The target was an ACT domain-containing protein from unclassified Candidatus Omnitrophota: MITRIGRGKEISVGVINEVGALAKITSFLVNHSINIEAILGYATEEGQQAGLLFITDDNFSAIEALTEGGYHEVRENDVLIVEVENKPGSLKNISECLAGNSININYLYCTTCSEGCPAKVVLSTSNNNIAAKLLAEA

The starting design was a 63-residue minibinder: SLNLSLGMTIDEAAAALEADGWTFDEDDDVWRKDGSTVMVWYDEDTDKVTMIAYSNRKYLRPN

This is the structural model for those sequences.
Amino acid sequence: MITRIGRGKEISVGVINEVGALAKITSFLVNHSINIEAILGYATEEGQQAGLLFITDDNFSAIEALTEGGYHEVRENDVLIVEVENKPGSLKNISECLAGNSININYLYCTTCSEGCPAKVVLSTSNNNIAAKLLAEA
Amino acid sequence: SLNLSLGMTIDEAAAALEADGWTFDEDDDVWRKDGSTVMVWYDEDTDKVTMIAYSNRKYLRPN
Repeated sequence: MITRIGRGKEISVGVINEVGALAKITSFLVNHSINIEAILGYATEEGQQAGLLFITDDNFSAIEALTEGGYHEVRENDVLIVEVENKPGSLKNISECLAGNSININYLYCTTCSEGCPAKVVLSTSNNNIAAKLLAEA
Repeated sequence: SLNLSLGMTIDEAAAALEADGWTFDEDDDVWRKDGSTVMVWYDEDTDKVTMIAYSNRKYLRPN
């Protein structure tokens, strides 16, 4: 069951896909004490694009640190942050609700928070405004 | 559809994905269906799923 729906500004950091590229970014974030609430690494063919998507509680500080650290492909993406009860069918309900209303999911990633709180789903769709309304009525 | 949840076992996640027509790609360690991907992470001590990621074919892996 969905317990909360919010908006977020996801940070995207792009780099060239080399051995250790994503580990280097994640180490950088940890070393600068950037709070990571959700994170996803992606990569394509070696020598091509790789990157990190993450949610933090202070985008200004995170972007400033990344820029000063020499990361130049830094962007913010509008996303939904959907908190769900960690029960069977929680992701299925989201995917079926949106598909039944012709909203495509570009990507999502789901991670836990501390014990006793709902799971957090970071969600990018073809229309986040409509998706948020649809999921709120579900 | 994504019939998955955090805290299920990796075997339960694999069974749910197979039942919904996903195929596991051992070379890339991802589940694939119609160009879309699902990645599943788990705690190797408990075999419980800790993170799930889904991508439509054009966003996180180029076709």

All structures and binding effects described here were computed, and none has been tested by experiment.

With Y54L, the first variant, the binder was predicted to hold the target far less tightly than the starting design did. Tyr54, on the binder's fourth strand, had rested against target Ile105 and Leu108. Leucine kept the contact and backbone hydrogen bond with Leu108 but no longer reached Ile105, suggesting that this hydrophobic patch suited a larger side chain. The starting design remained the current lead.

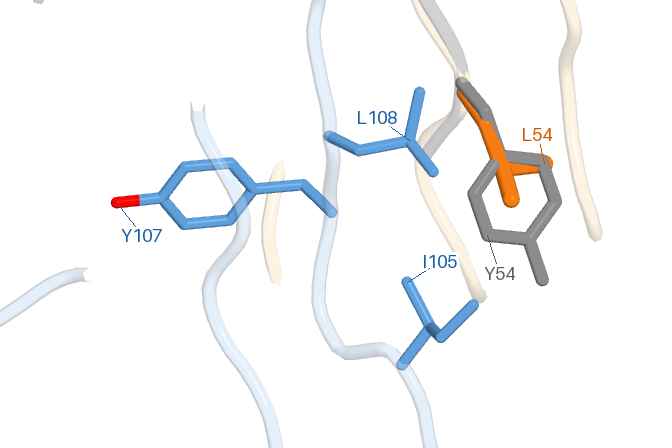
Y54L is shown with the old side chain in gray, the new one in orange, and target Ile105, Tyr107 and Leu108 in blue. Only one of the repeated predictions is pictured each time, with dashes for its possible hydrogen bonds; the description keeps to bonds found in a majority of the models.

The L2Y variant's modelled binding fell far short of the current lead's. Binder Leu2, in the N-terminal loop, had nestled against target Leu91 while its backbone hydrogen-bonded to Lys92 and Ser95. Tyrosine gave up these helix contacts and only grazed target Leu108, perhaps because its ring did not fit where leucine had.

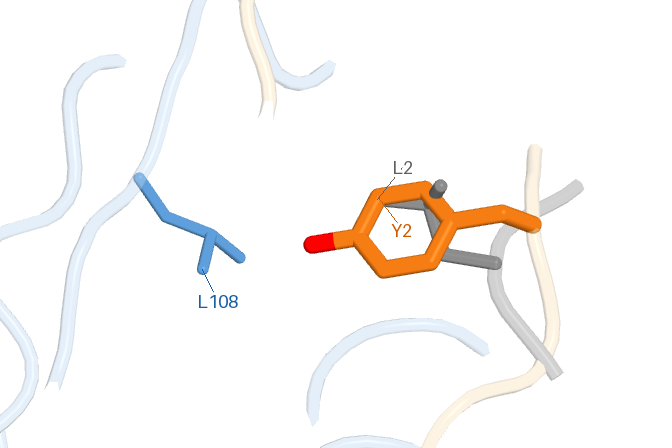
L2Y is shown near target Leu108, with the old binder laid onto the new pose.

When L2M, L6A and Y54L were introduced together, predicted binding declined sharply. The binder could not be placed reliably, so its new contacts were unknown. Alanine was probably too short to cover target Cys110, Thr111 and Thr112 as binder Leu6 had, but Y54L had already been costly alone and might have sufficed.

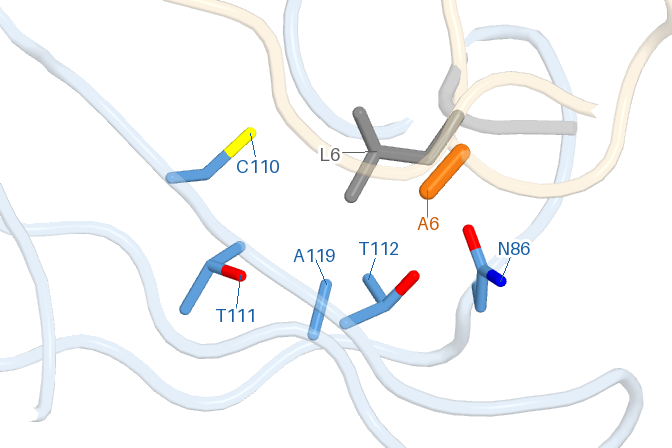
L6A is shown with target Asn86, Cys110, Thr111 and Thr112.

Versus the current lead, the variant combining N3H, L4M and L6M was expected to bind far worse. In the binder's loop, Asn3 had leaned on target Lys92, Leu4 had brushed Leu91, and Leu6 had covered the strand around Cys110. No dependable arrangement of the complex emerged, and no single mutation could be blamed.

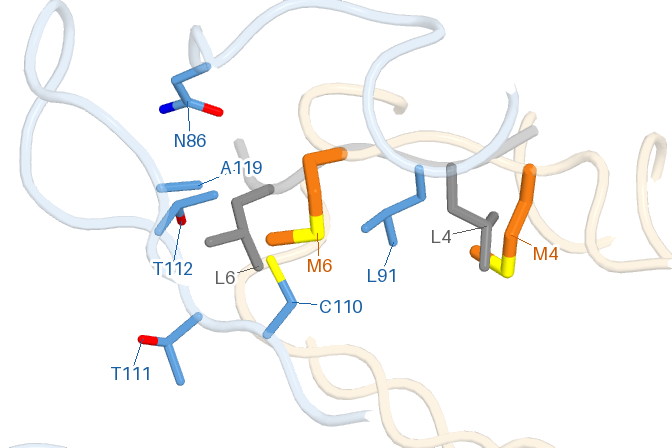
L6M and L4M are shown with target Leu91, Cys110, Thr111 and Thr112.

The computed outcome of L4N, G7D and M51H was a strongly destabilized complex, with no trustworthy geometry. Binder Met51, on the fourth strand, had lain against target Leu40 and Tyr109, a surface that a more polar histidine might suit poorly. The two loop mutations could also have contributed.

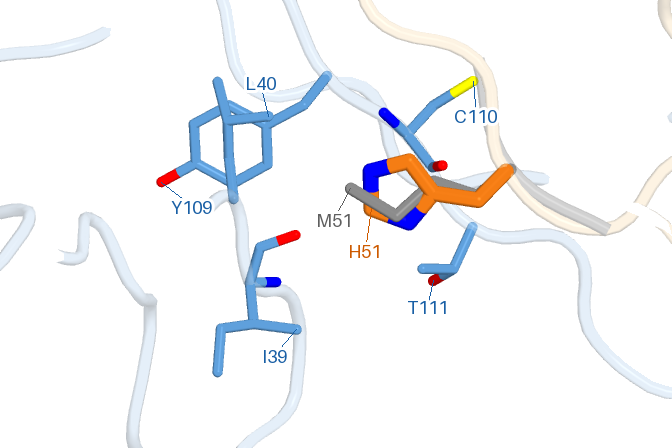
M51H is shown with target Leu40, Tyr109 and Thr111.

The L4E variant's predicted affinity sank far below the current lead's, and its position on the target became uncertain. Binder Leu4 had made only glancing contact with target Leu91, too little to explain the loss. A charge may have been unwelcome beside that nonpolar residue, or leucine may have helped shape the binder's own loop.

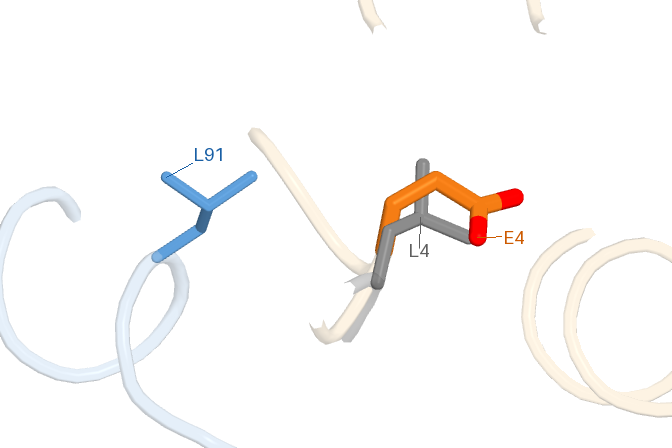
L4E is shown beside target Leu91.

With G7D and N63Q, the binder was predicted to grip the target more tightly. Neither position had previously made a steady contact. Now binder Asp7 formed a backbone hydrogen bond to target Asn86, and Gln63, at the binder's C-terminus, settled against target Gly41, possibly helped by glutamine's extra methylene. Their contributions could not be separated, and both were carried forward in the new current lead.

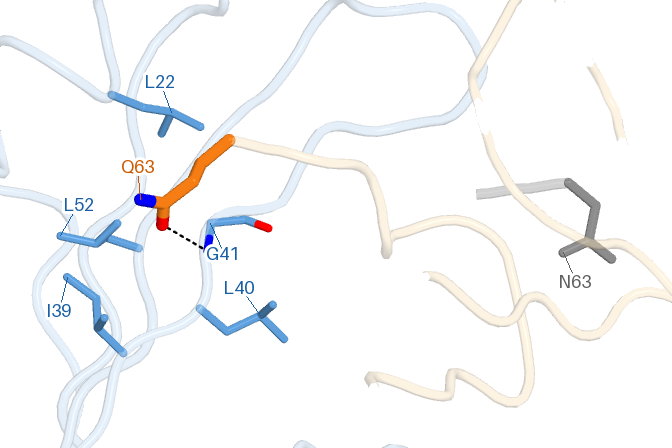
N63Q is shown with target Leu22, Leu40 and Gly41, with the old binder laid onto the new pose.

The M51I variant's computed binding badly underperformed the current lead's, and no reliable complex was found. Isoleucine is hydrophobic like methionine but branches close to the backbone. The surface at target Leu40 and Tyr109 therefore seemed sensitive to shape, favoring a long, flexible chain.

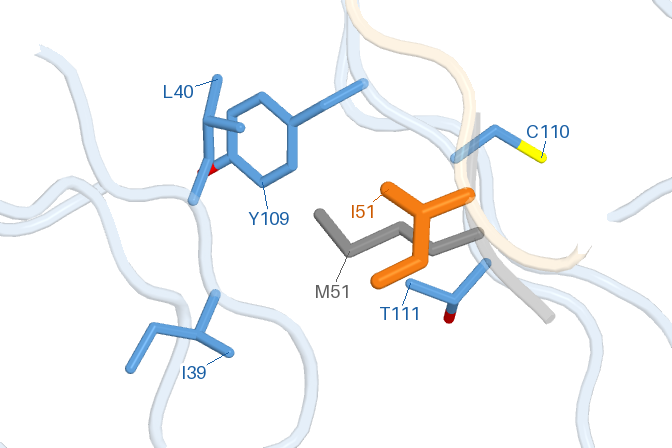
M51I is shown with target Leu40, Tyr109 and Thr111.

When M51A and K58P were introduced into the current lead, modelled binding declined. Binder Ala51 touched target Thr111 but lost Leu40 and Tyr109, while Pro58 gave up lysine's faint contact with target Glu45. New hydrogen bonds between binder Thr50 and target Thr112 did not compensate. Lost methionine packing was a plausible cause, although the mutations were not separated, and neither was kept from this variant.

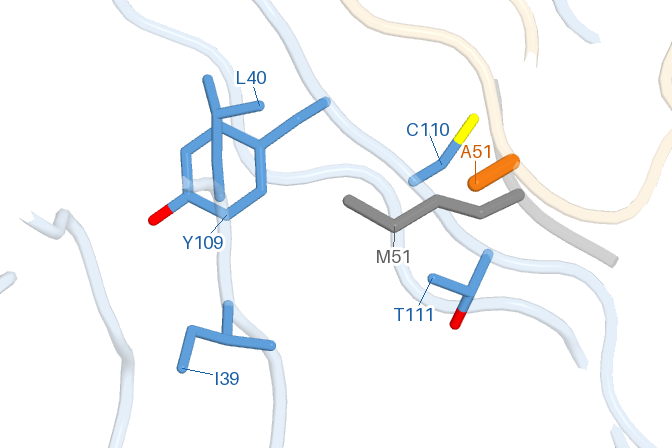
M51A is shown with target Leu40, Tyr109 and Thr111.

Versus the current lead, R57N was predicted to bind better. Arg57, in the loop after the binder's fourth strand, had no steady partner, and asparagine only skimmed target Asn106. The larger changes were nearby: binder Tyr59 gained a backbone hydrogen bond with target Glu45, and binder Leu60 and Arg61 met Thr44 and Glu45, respectively, although binder Asn56 lost its packing against Asn106. Asparagine readily adopts turn conformations and may have helped seat the loop. R57N joined the current lead.

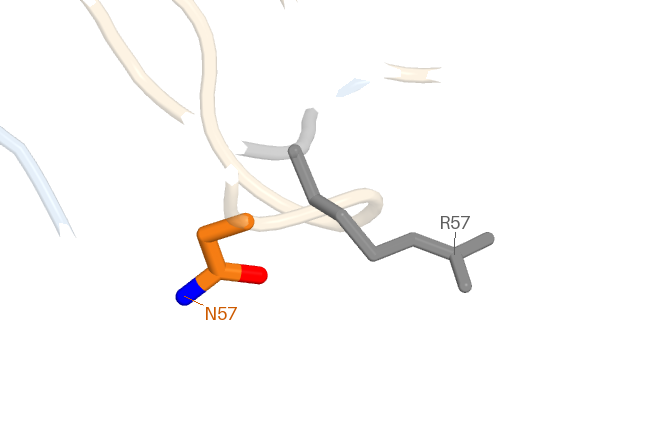
R57N is shown with no target residue close enough to be drawn.

The predicted outcome of Y54K with Q63N was a much less stable complex. Like leucine before it, binder Lys54 held on to target Leu108 but lost Ile105, and it also brought a charge to a hydrophobic patch. In the current lead, binder Gln63 lay against target Leu22, Tyr42 and Ala43 and hydrogen-bonded to the Gly41 backbone, whereas the shorter asparagine made no steady contact. Either loss could have mattered.

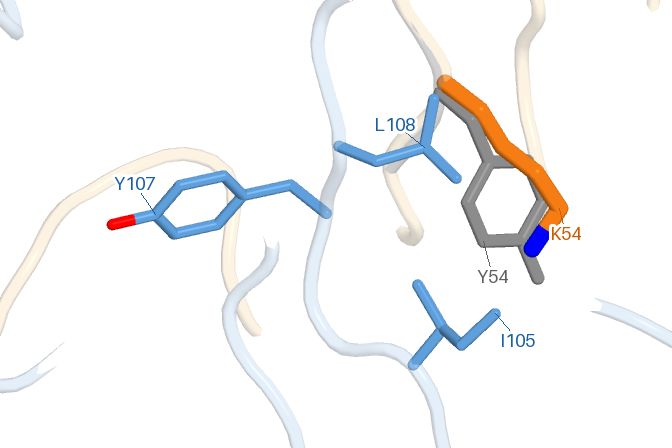
Y54K is shown with target Ile105, Tyr107 and Leu108.

For the variant carrying L2V, W41F and Y59D, expected affinity dropped far below the current lead's. Binder Val2 kept a backbone hydrogen bond to target Ser95 but lost leucine's packing against Leu91, Ser95 and Leu108. On the binder's third strand, Phe41 failed to reach target Leu40 as tryptophan had, and binder Asp59 shifted its backbone bond from target Glu45 to Ala43. Smaller hydrophobic groups and an added negative charge near Glu45 were both possible liabilities.

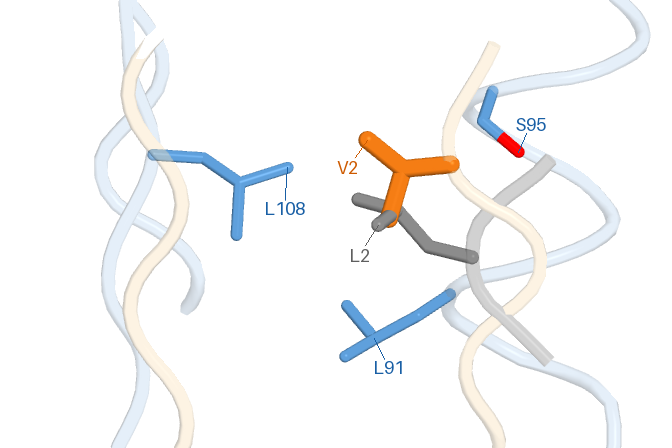
L2V is shown with target Leu91, Ser95 and Leu108.

With L6F, K58P and Y59N, the binder was modelled as binding more tightly. Binder Phe6 still covered target Cys110, Thr111 and Thr112, and it lay against Asn86 where leucine had made a backbone hydrogen bond. Binder Pro58 took over the backbone bond to target Glu45 from position 59, leaving Asn59 only lightly engaged. Elsewhere, binder Thr50 and Leu60 gained packing against target Thr112 and Leu53, respectively, and binder Asn56 hydrogen-bonded to Asn104, while some contact with Thr44 and Ala43 was lost. A broad ring and a stiffer loop could each have helped, and all three mutations entered the current lead. Proline's presence here also hinted that M51A had caused the earlier decline.

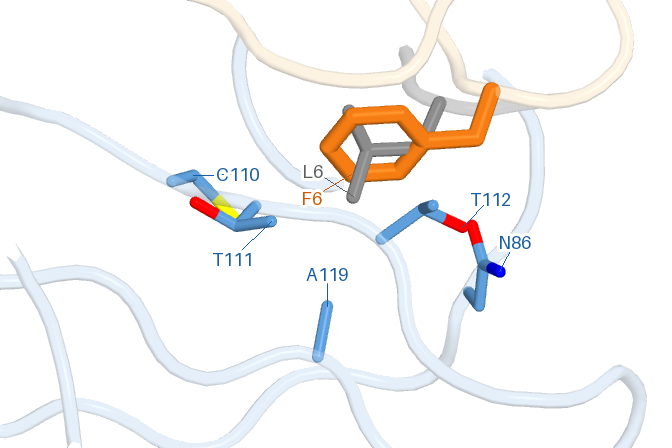
L6F is shown with target Asn86, Cys110, Thr111 and Thr112.

The variant with R32Y and A53Y trailed the current lead by a wide margin in predicted binding. Arg32, on the binder's second strand, had formed a salt bridge with target Glu45, which neutral tyrosine could not replace. Binder Tyr53 touched target Leu40 just as alanine had, gaining no partner for its added bulk. The lost charge pair, crowding beside the paired strands, or both may have been responsible.

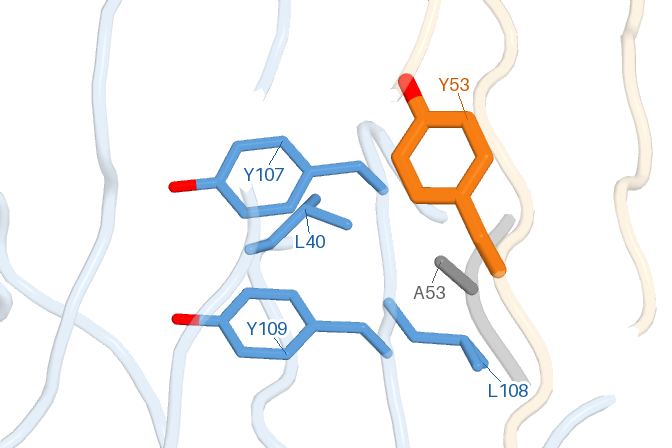
A53Y is shown with target Leu40, Tyr107, Leu108 and Tyr109.

When F6Y and L60D were introduced, computed binding fell steeply, and the binder had no convincing placement. Binder Leu60 had sat among target Tyr42, Leu53 and Tyr107, a largely nonpolar cluster where burying aspartate would probably be costly. The effect of the new hydroxyl at binder position 6 could not be judged separately.

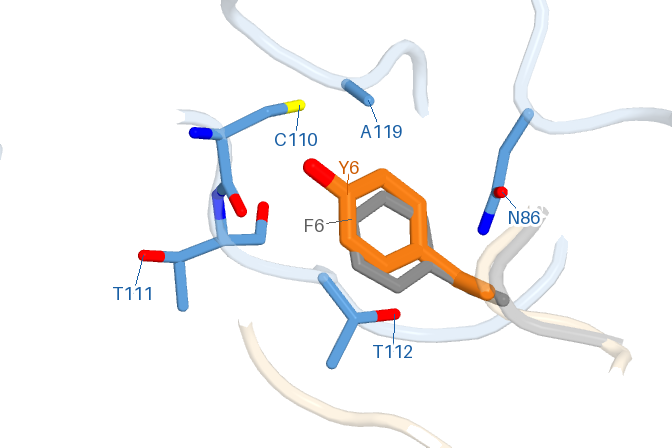
F6Y is shown with target Asn86, Cys110, Thr111 and Thr112, with the variant laid onto the earlier design's pose.

Versus the current lead, Y54F was predicted to bind about equally well. Binder Phe54 preserved the contacts with target Ile105 and Leu108, including the backbone bond, although binder Asn56 lost its hydrogen bond to target Asn104. Taken with the leucine and lysine variants, this suggested that the aromatic ring mattered and the hydroxyl was dispensable. The current lead kept its tyrosine.

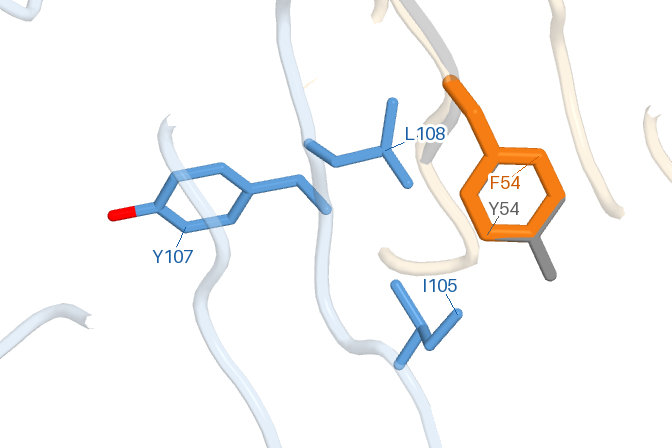
Y54F is shown with target Ile105, Tyr107 and Leu108.

The best design overall carried L6F, G7D, R57N, K58P, Y59N and N63Q, and was predicted to bind far better than the starting design: SLNLSFDMTIDEAAAALEADGWTFDEDDDVWRKDGSTVMVWYDEDTDKVTMIAYSNNPNLRPQ

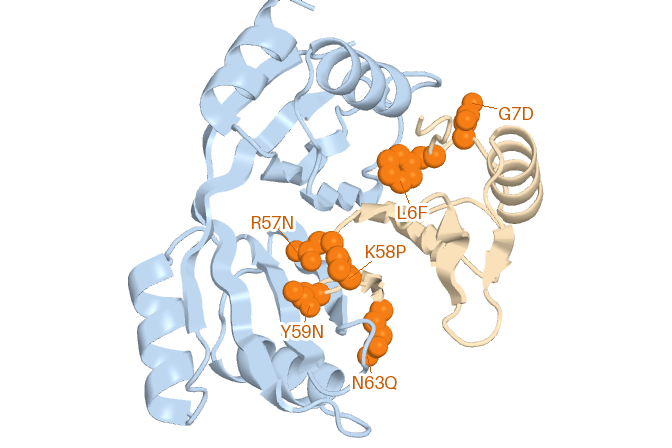
The final complex is shown with the target in pale blue, the binder in pale orange, and side chains that differ from the start as orange spheres.

The predictions favored a binder whose fourth strand and adjoining loop paired with the target's backbone, through binder positions 50, 52, 54 and 56 opposite target Thr112, Cys110, Leu108 and Asn106. Along that strand, they favored a flexible methionine at 51 and an aromatic ring at 54, while leucine at binder position 2 fitted against the target's helix. Leucine at 4 and asparagine at 57 also appeared to matter despite little direct contact.

Support for the other binder positions came only from combined mutations. There the predictions favored phenylalanine at 6 with aspartate at 7, tryptophan at 41 and a small residue at 53 beside target Leu40, proline and asparagine at 58 and 59, leucine at 60 in the cluster around target Tyr42, and glutamine at 63. Binder Arg32 and Arg61 supplied positive partners for target Glu45.

The clearest things to avoid, by these predictions, were tyrosine at binder position 2, glutamate at 4, isoleucine at 51 and loss of the ring at 54. With less certainty, they also argued against bulk at 53, an acid at 60 and removal of the positive charge at 32.